# Design review of a nanobody against the Methanobrevibacter phenylalanine-tRNA ligase alpha subunit

Target sequence (possibly one domain of the subunit): MDDETLDFVRRSSYRQNVLKALEDNVLMPKEIAERSDIKTNHVSKVLSELKSKDLIEVLDDSVRKGRLYRLTDKGEEIVNKL

Starting nanobody: QVQLQESGGGLVQPGGSLRLSCAASGSISSDNLMGWYRQTPGNQRELVATIYLLRYINYADSLKGRFTISRENAENTVYLQMNSLKPEDTAIYYCKYIDVSYRHSPKSYWGQGTQVTVSS

Predicted structure:
Amino acid sequence: MDDETLDFVRRSSYRQNVLKALEDNVLMPKEIAERSDIKTNHVSKVLSELKSKDLIEVLDDSVRKGRLYRLTDKGEEIVNKL
Amino acid sequence: QVQLQESGGGLVQPGGSLRLSCAASGSISSDNLMGWYRQTPGNQRELVATIYLLRYINYADSLKGRFTISRENAENTVYLQMNSLKPEDTAIYYCKYIDVSYRHSPKSYWGQGTQVTVSS
Repeated sequence: MDDETLDFVRRSSYRQNVLKALEDNVLMPKEIAERSDIKTNHVSKVLSELKSKDLIEVLDDSVRKGRLYRLTDKGEEIVNKL
Repeated sequence: QVQLQESGGGLVQPGGSLRLSCAASGSISSDNLMGWYRQTPGNQRELVATIYLLRYINYADSLKGRFTISRENAENTVYLQMNSLKPEDTAIYYCKYIDVSYRHSPKSYWGQGTQVTVSS
């Protein structure tokens, strides 16, 4: 378990809400923004941050519009500790 | 290995309709995402619609209301109903199957594509 990554998530309600929105879900950024109560222009940055920490992944990297995201195993572990 | 067979493409007049089918066979996982993508010459493939099991359906914003993706109960076949077709919908339509039980590297498979041509 990575305490530094957990702290990274716990410092931002946006990060927490995005991860919770993806719990048991596969969603596009617009849906993530709606479920996380985050403006669409902010969700892209949060997704990039979470992806850089290996907490979420894109199911189909060949798609530039309408990318689908889900939690990784590491992301699920973090959500379970929130 | 997963094999995908698309059907239902063809030539249609503007305003017409087509229904595409994609049957998946082989090593089918219970946790999968299927979808339709399309490609015109000189452009990248773009998302048309995806369906995750029976729970979540996503469409490209520009195609909302005209296209409907569906999946019959627990079948490995997805359909794309395309209504009010326009010349700009002319493309090769590809079925995609993604085995999402794989973390970090979801395994994906493409069909051979079916041509849809919308012209007067």

The site comprised target strand residues Glu57, Val58, Arg70 and Leu71, helical Asp73 and Glu76, and loop residues including Val26, Met28, Thr72 and much of the stretch from Leu59 to Leu68. All structures and binding effects described here were predicted by computation, not measured. The starting nanobody had no reliable pose on the target. Each mutant was compared with its parent, the best design up to that point. Substitutions always belong to the binder, which is numbered sequentially rather than by an antibody scheme.

(1) H104G outperformed the starting design in silico. The complex now had a credible pose, with the backbone of CDR3 Gly104 hydrogen-bonded to target Glu57. Removing the imidazole ring may have let the loop come close enough to bond through its main chain. This mutant became the parent.

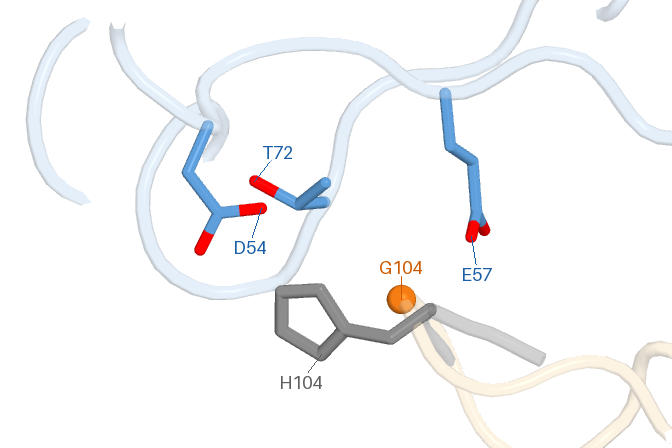
H104G near target Asp54, Glu57 and Thr72, with the old side chain gray, the new one orange and target residues blue. Throughout, dashed lines are the polar contacts of just the one model drawn; only those that persist from model to model count as bonds in the text.

(2) With I28V/L53N/G104H, the modelled interaction got weaker. Positions 28 (CDR1) and 53 (CDR2) had no stable target contact before or after. The restored His104 lost the backbone bond to target Glu57 and only grazed the surface. Binder Asp31 also lost its salt bridge to target Arg70, although binder Tyr102 gained a backbone bond there. Given mutant 1, histidine was the likeliest cause.

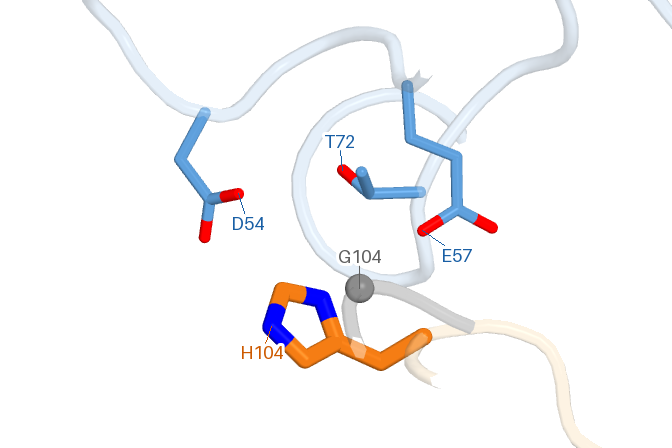
G104H beside target Asp54, Glu57 and Thr72.

(3) L33E/Y56R/V100A was expected to hurt badly, and left no reliable pose. In the parent, CDR1 Leu33 had brushed target Leu59, Asp60 and Leu68. CDR2 Tyr56 had rested on target Val26 and Leu68 and bonded to the Val26 backbone, while CDR3 Val100 had lain against target Leu59 and Arg70. New charges beside these greasy residues, including an acid near target Asp60, were plausible liabilities, but no substitution was isolated.

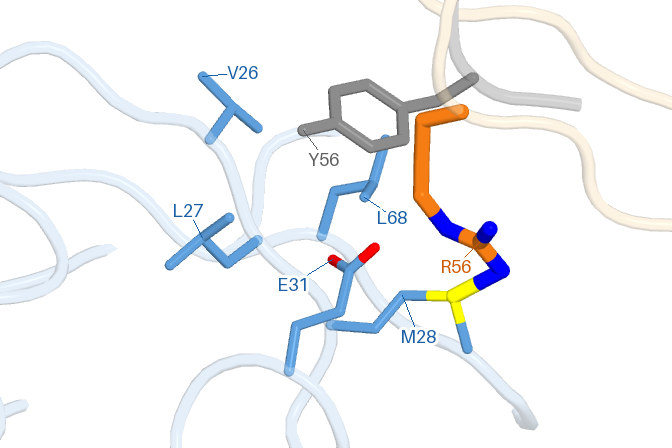
Y56R with target Val26, Leu27, Met28, Glu31 and Leu68.

(4) Predicted affinity was higher for T50Y/P106L. CDR2 Thr50 had scarcely reached target Asp60 and Val63, whereas tyrosine packed against target Val63 and Leu68 and hydrogen-bonded to the Gly66 backbone. In CDR3, Leu106 turned proline's glancing contact into packing on target Leu59. Both larger side chains appeared to cover exposed hydrophobic surface, although binder Val100 stopped packing against target Arg70. Both substitutions were carried forward.

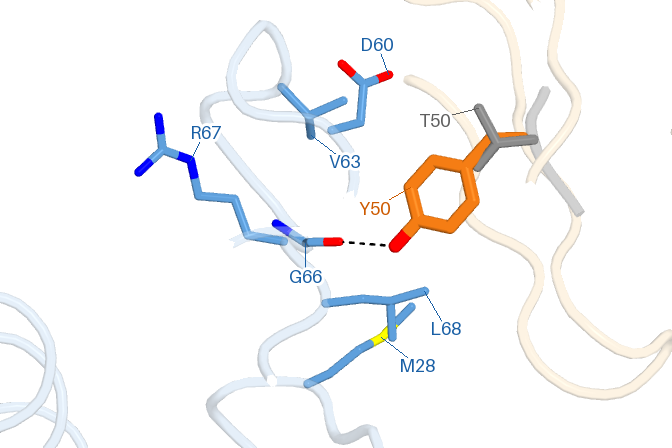
T50Y among target Met28, Asp60, Val63, Gly66 and Leu68.

(5) Y56I/N58S, both in CDR2, underperformed in silico. Isoleucine lost the packing that Tyr56 had made with target Leu68. Ser58 still touched target Met28 but lacked asparagine's bonds to the backbone of target Lys65 and Gly66. The pose shifted, costing binder Tyr50 its hydrogen bond and binder Tyr52 its packing on target Leu59 and Leu68. The shorter side chains probably could not reach their former partners.

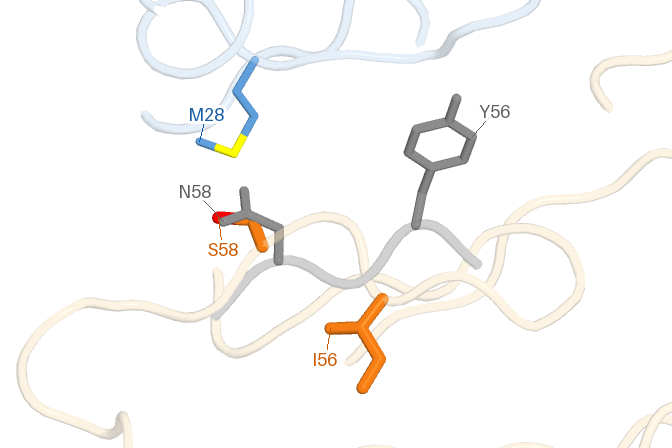
Y56I/N58S near target Met28, with the old binder overlaid on the new pose.

(6) R55T lowered predicted affinity. Neither residue held a steady target contact at this CDR2 position, so local contacts did not explain the result. The pose moved nonetheless. Binder Tyr50 and Tyr52 lost the same contacts as in mutant 5, and new packing by binder Leu33, Gln44 and Leu47 evidently did not compensate.

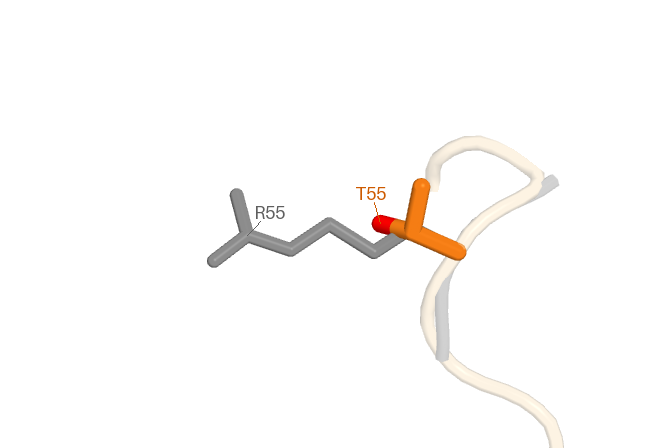
R55T with the old binder overlaid on the new pose and no target residue near enough to draw.

(7) The modelled interaction got much weaker with L33E/V100T/R103Y, and no dependable pose remained. Binder Leu33 and Val100 had both packed against target Leu59. CDR3 Arg103 had lain along target Arg70, Thr72 and Asp73, bonded to the Leu71 backbone and formed salt bridges with Asp73 and Glu76. Tyrosine could not supply that positive charge. However, L33E was shared with mutant 3, so the loss could not be assigned to position 103.

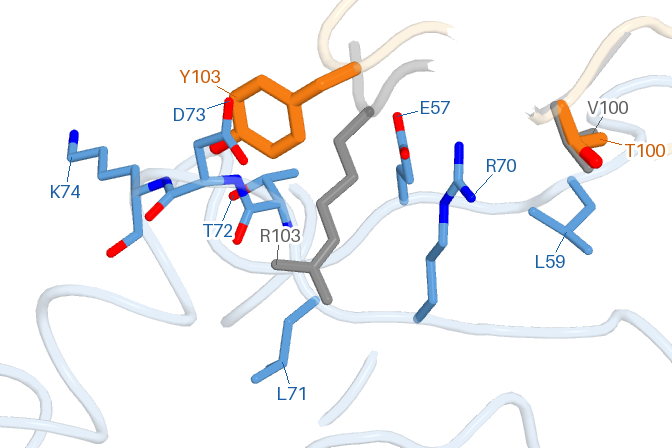
V100T/R103Y overlaid on the parent's pose, near target Leu59, Arg70, Leu71, Thr72 and Asp73.

(8) Y52L/Y102F was expected to hurt. CDR2 Tyr52 had spanned target Val26, Leu59 and Leu68, but leucine reached only Val26. CDR3 Phe102 gained a backbone bond to target Arg70. The pose shifted, breaking hydrogen bonds from binder Tyr37, Tyr50 and Asn58 to the target loop. The lost contacts suggested that this patch needed the breadth of a ring, though Y52L was not tested alone.

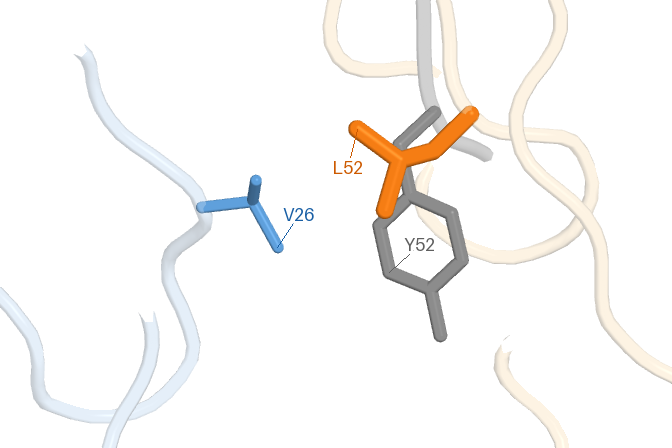
Y52L beside target Val26, with the old binder overlaid on the new pose.

(9) L54R/N58Y/Y102D strengthened the modelled interaction. CDR2 position 54 stayed off the target, and CDR3 Asp102 only grazed target Arg70, as tyrosine had. At position 58, asparagine's Met28 contact and hydrogen bonds gave way to ring packing on target Lys65 and Gly66. Binder Tyr50 also gained packing on Gly66, while binder Arg103 lost its salt bridge to target Asp73. Glycine leaves the backbone exposed to a flat ring, making Tyr58 a plausible but unproven source of the gain. All three substitutions passed to the new parent.

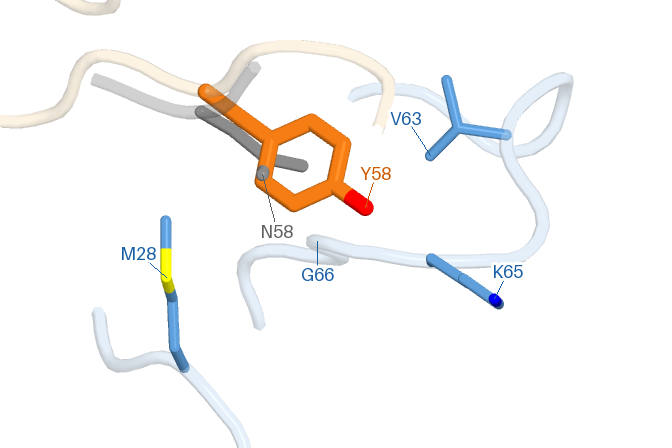
N58Y with target Met28, Val63, Lys65 and Gly66.

(10) Predicted affinity was far lower for L33N/K96N, which had no trustworthy pose. Binder Leu33 had made only light contacts, but CDR3 Lys96 had formed a salt bridge with target Asp60 and a hydrogen bond with Ser62. Short, neutral asparagine would have left that acid without its counter-charge. Yet every mutant with a polar residue at position 33 lost its pose, so either substitution could have been responsible.

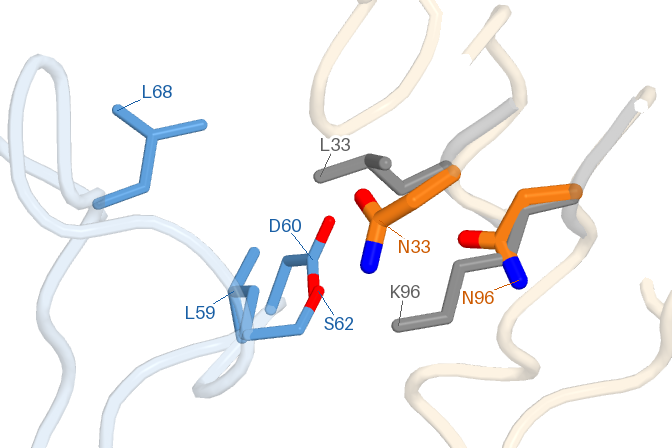
L33N/K96N overlaid on the parent's pose, with target Leu59, Asp60, Ser62 and Leu68.

(11) Y52I/Y58W/I98V underperformed severely in silico, with no settled pose. It removed the ring spanning target Val26, Leu59 and Leu68, enlarged the ring on target Lys65 and Gly66, and shortened the CDR3 side chain lying against target Asp60. The result agreed with mutant 8 in favoring tyrosine at position 52, but three fitted contacts had changed at once.

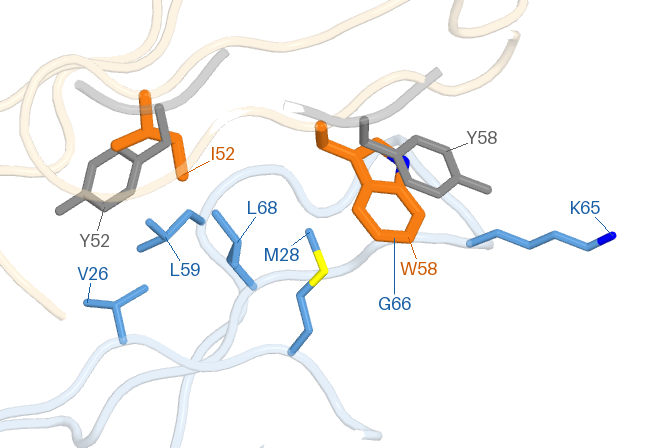
Y52I/Y58W overlaid on the parent's pose, with target Val26, Met28, Leu59, Lys65, Gly66 and Leu68.

(12) The reversion Y50T made the modelled interaction much weaker. Threonine merely brushed target Asp60 and Val63, losing both the bond to the Gly66 backbone and the packing on Gly66 and Leu68. Binder Tyr56 also lost its bond to target Val26, and binder Tyr58 its packing on target Gly66. This single substitution established the importance of Tyr50 in the model and suggested that it helped seat its neighbors.

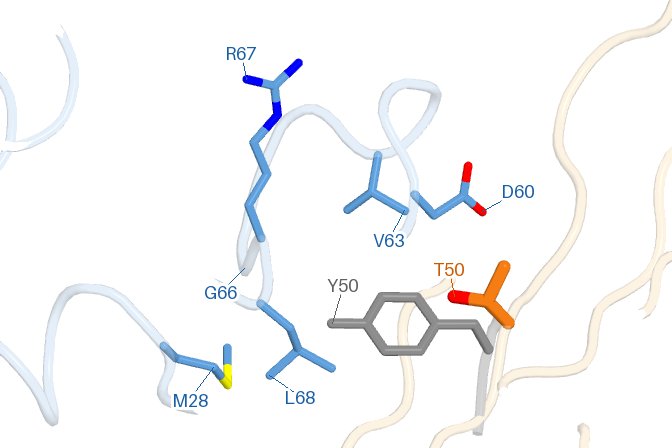
Y50T among target Met28, Asp60, Val63, Gly66 and Leu68.

(13) D31E left predicted affinity about the same. CDR1 Asp31 had formed a salt bridge with target Arg70, whereas the longer glutamate only skimmed target Val26 and Arg70. That bridge therefore seemed to contribute little, as is common for exposed ion pairs. The parent was kept.

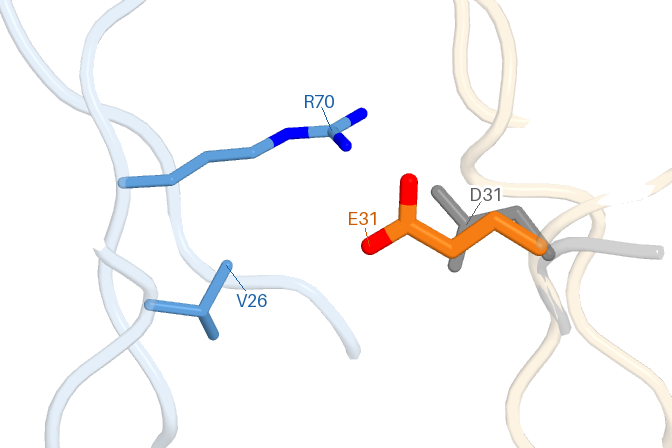
D31E near target Val26 and Arg70.

(14) Y50T/G104N underperformed in silico. Thr50 held no stable contact, while Asn104 kept the backbone bond to target Glu57 and added packing on Thr72. At target Arg70, binder Asp102 gained a backbone bond and binder Asp31 lost its salt bridge. The drop was smaller than for Y50T alone, so asparagine may have offset some of the loss, and position 104 apparently did not strictly require glycine.

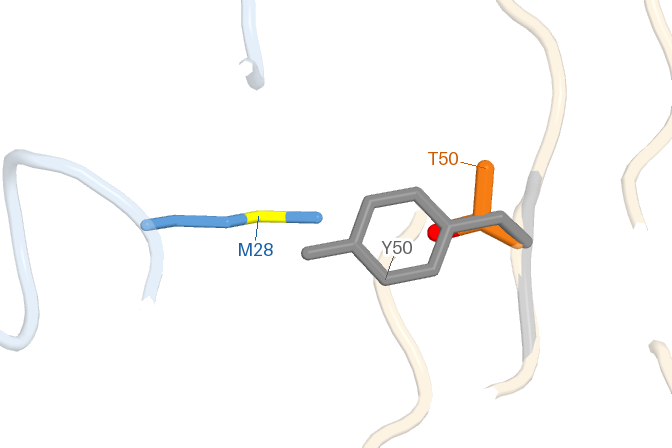
Y50T near target Met28, with the old binder overlaid on the new pose.

(15) R55F made no real difference to the modelled interaction. Binder Arg55 had lightly touched target Val26, and phenylalanine made no lasting contact. Binder Tyr56 lost its packing and hydrogen bond with target Glu31 at no apparent cost. Position 55 thus did not seem to need a charge, leaving the penalty for threonine unexplained. Arginine stayed.

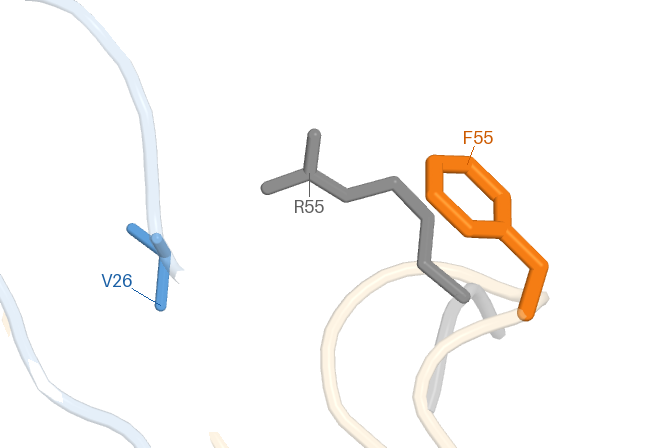
R55F beside target Val26.

(16) Predicted affinity was lower with I98Y. Isoleucine had fitted against target Asp60, but tyrosine reached target Leu59 and Leu68 instead, and the pose shifted. Binder Leu33 gained packing, while framework Tyr37 traded its bond to target Asp60 for one to the Gly66 backbone. Framework Leu47 left target Val63, and the bridge from binder Asp31 broke. The ring was probably too bulky for this spot.

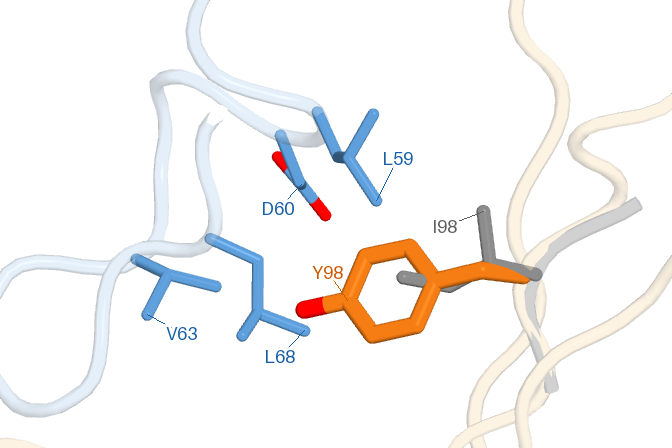
I98Y with target Leu59, Asp60, Val63 and Leu68, the old binder overlaid on the new pose.

(17) Y58E was expected to hurt. Glutamate touched target Met28 and Gly66 but lost the packing on Lys65 and formed no salt bridge with it. Binder Leu47 and Tyr50 lost packing on target Val63 and Gly66, respectively. A flat surface seemed to suit this loop better than a complementary charge did.

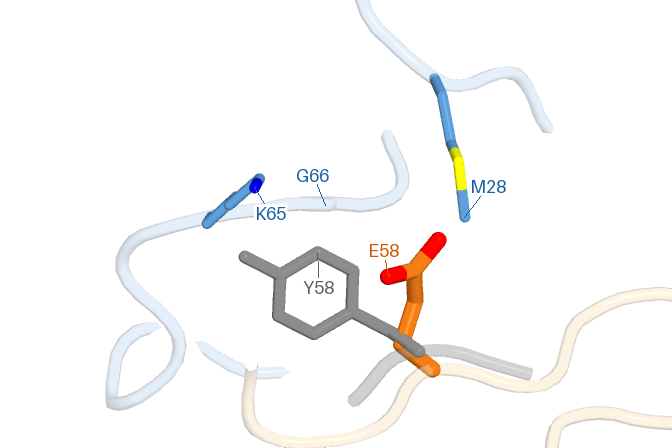
Y58E with target Met28, Lys65 and Gly66.

(18) Y56K/Y58V lowered predicted affinity sharply. Binder Tyr56 had covered target Met28, Glu31 and Leu68 and bonded to Glu31 and the Val26 backbone. Lysine instead sat near the like charge of target Arg35, while Val58 left target Lys65 and Gly66 and only grazed Glu31. The pose shifted, and framework Tyr37 and Leu47 lost their usual partners. Losing both rings, perhaps compounded by repulsion, was the likely cause.

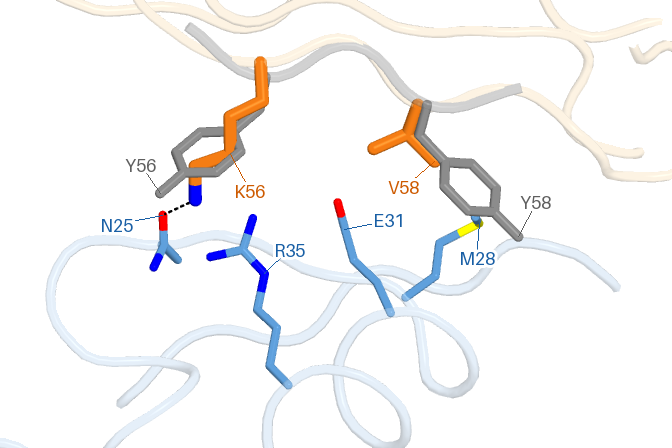
Y56K/Y58V with target Asn25, Met28, Glu31 and Arg35, the old binder overlaid on the new pose.

(19) V100G outperformed the parent in silico by a wide margin. Glycine gave up valine's packing on target Leu59 but kept the backbone bond to Arg70. Binder Tyr52 gained a hydrogen bond to target Arg70, and binder Arg103 packed against Arg70 in place of Asp73. Binder Tyr56 moved from target Glu31 to pack on Val26. Removing the branched side chain may have let the loops settle more closely. Alanine and threonine had been tried here only alongside L33E and another substitution, so those mutants were no test of a small residue. Gly100 was retained.

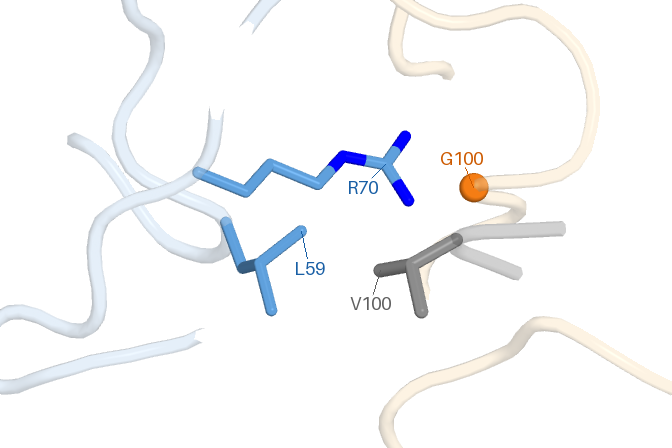
V100G beside target Leu59 and Arg70.

Mutant 19 was the best design overall, with a confidently modelled interface and far higher predicted affinity than the start. It carried T50Y/L54R/N58Y/V100G/Y102D/H104G/P106L.

Final nanobody: QVQLQESGGGLVQPGGSLRLSCAASGSISSDNLMGWYRQTPGNQRELVAYIYLRRYIYYADSLKGRFTISRENAENTVYLQMNSLKPEDTAIYYCKYIDGSDRGSLKSYWGQGTQVTVSS

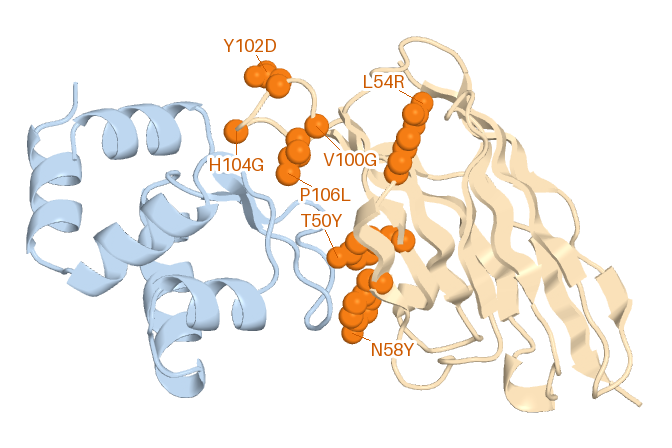
The final complex, with the target pale blue, the binder pale orange and side chains that differ from the start as orange spheres.

The predictions favored CDR2 tyrosines over the target's hydrophobic patch and adjoining loop. Binder Tyr50, the best supported, covered target Gly66 and Leu68 and bonded to the Gly66 backbone. Binder Tyr52 and Tyr56 shared target Val26 and Leu68, and binder Tyr58 lay on target Met28, Lys65 and Gly66.

In CDR3, the predictions favored glycine at 100 and 104, allowing backbone bonds to target Arg70 and Glu57, with Leu106 covering target Leu59. Positive side chains met the target's acids, Lys96 at Asp60 and Arg103 at Asp73 and Glu76, although neither was tested alone. Binder Ile98 and Tyr37 also contacted target Asp60, while framework Leu47 and Asp61 met target Val63 and Lys65.

The modelled results argued against smaller or charged replacements for the tyrosines, histidine at 104, tyrosine at 98, threonine at 55 and, less certainly, polar residues at 33. The salt bridge from binder Asp31 appeared dispensable. Binder Asp102 ended near the like charge of target Asp73, so the predictions gave no clear reason to insist on an acid there.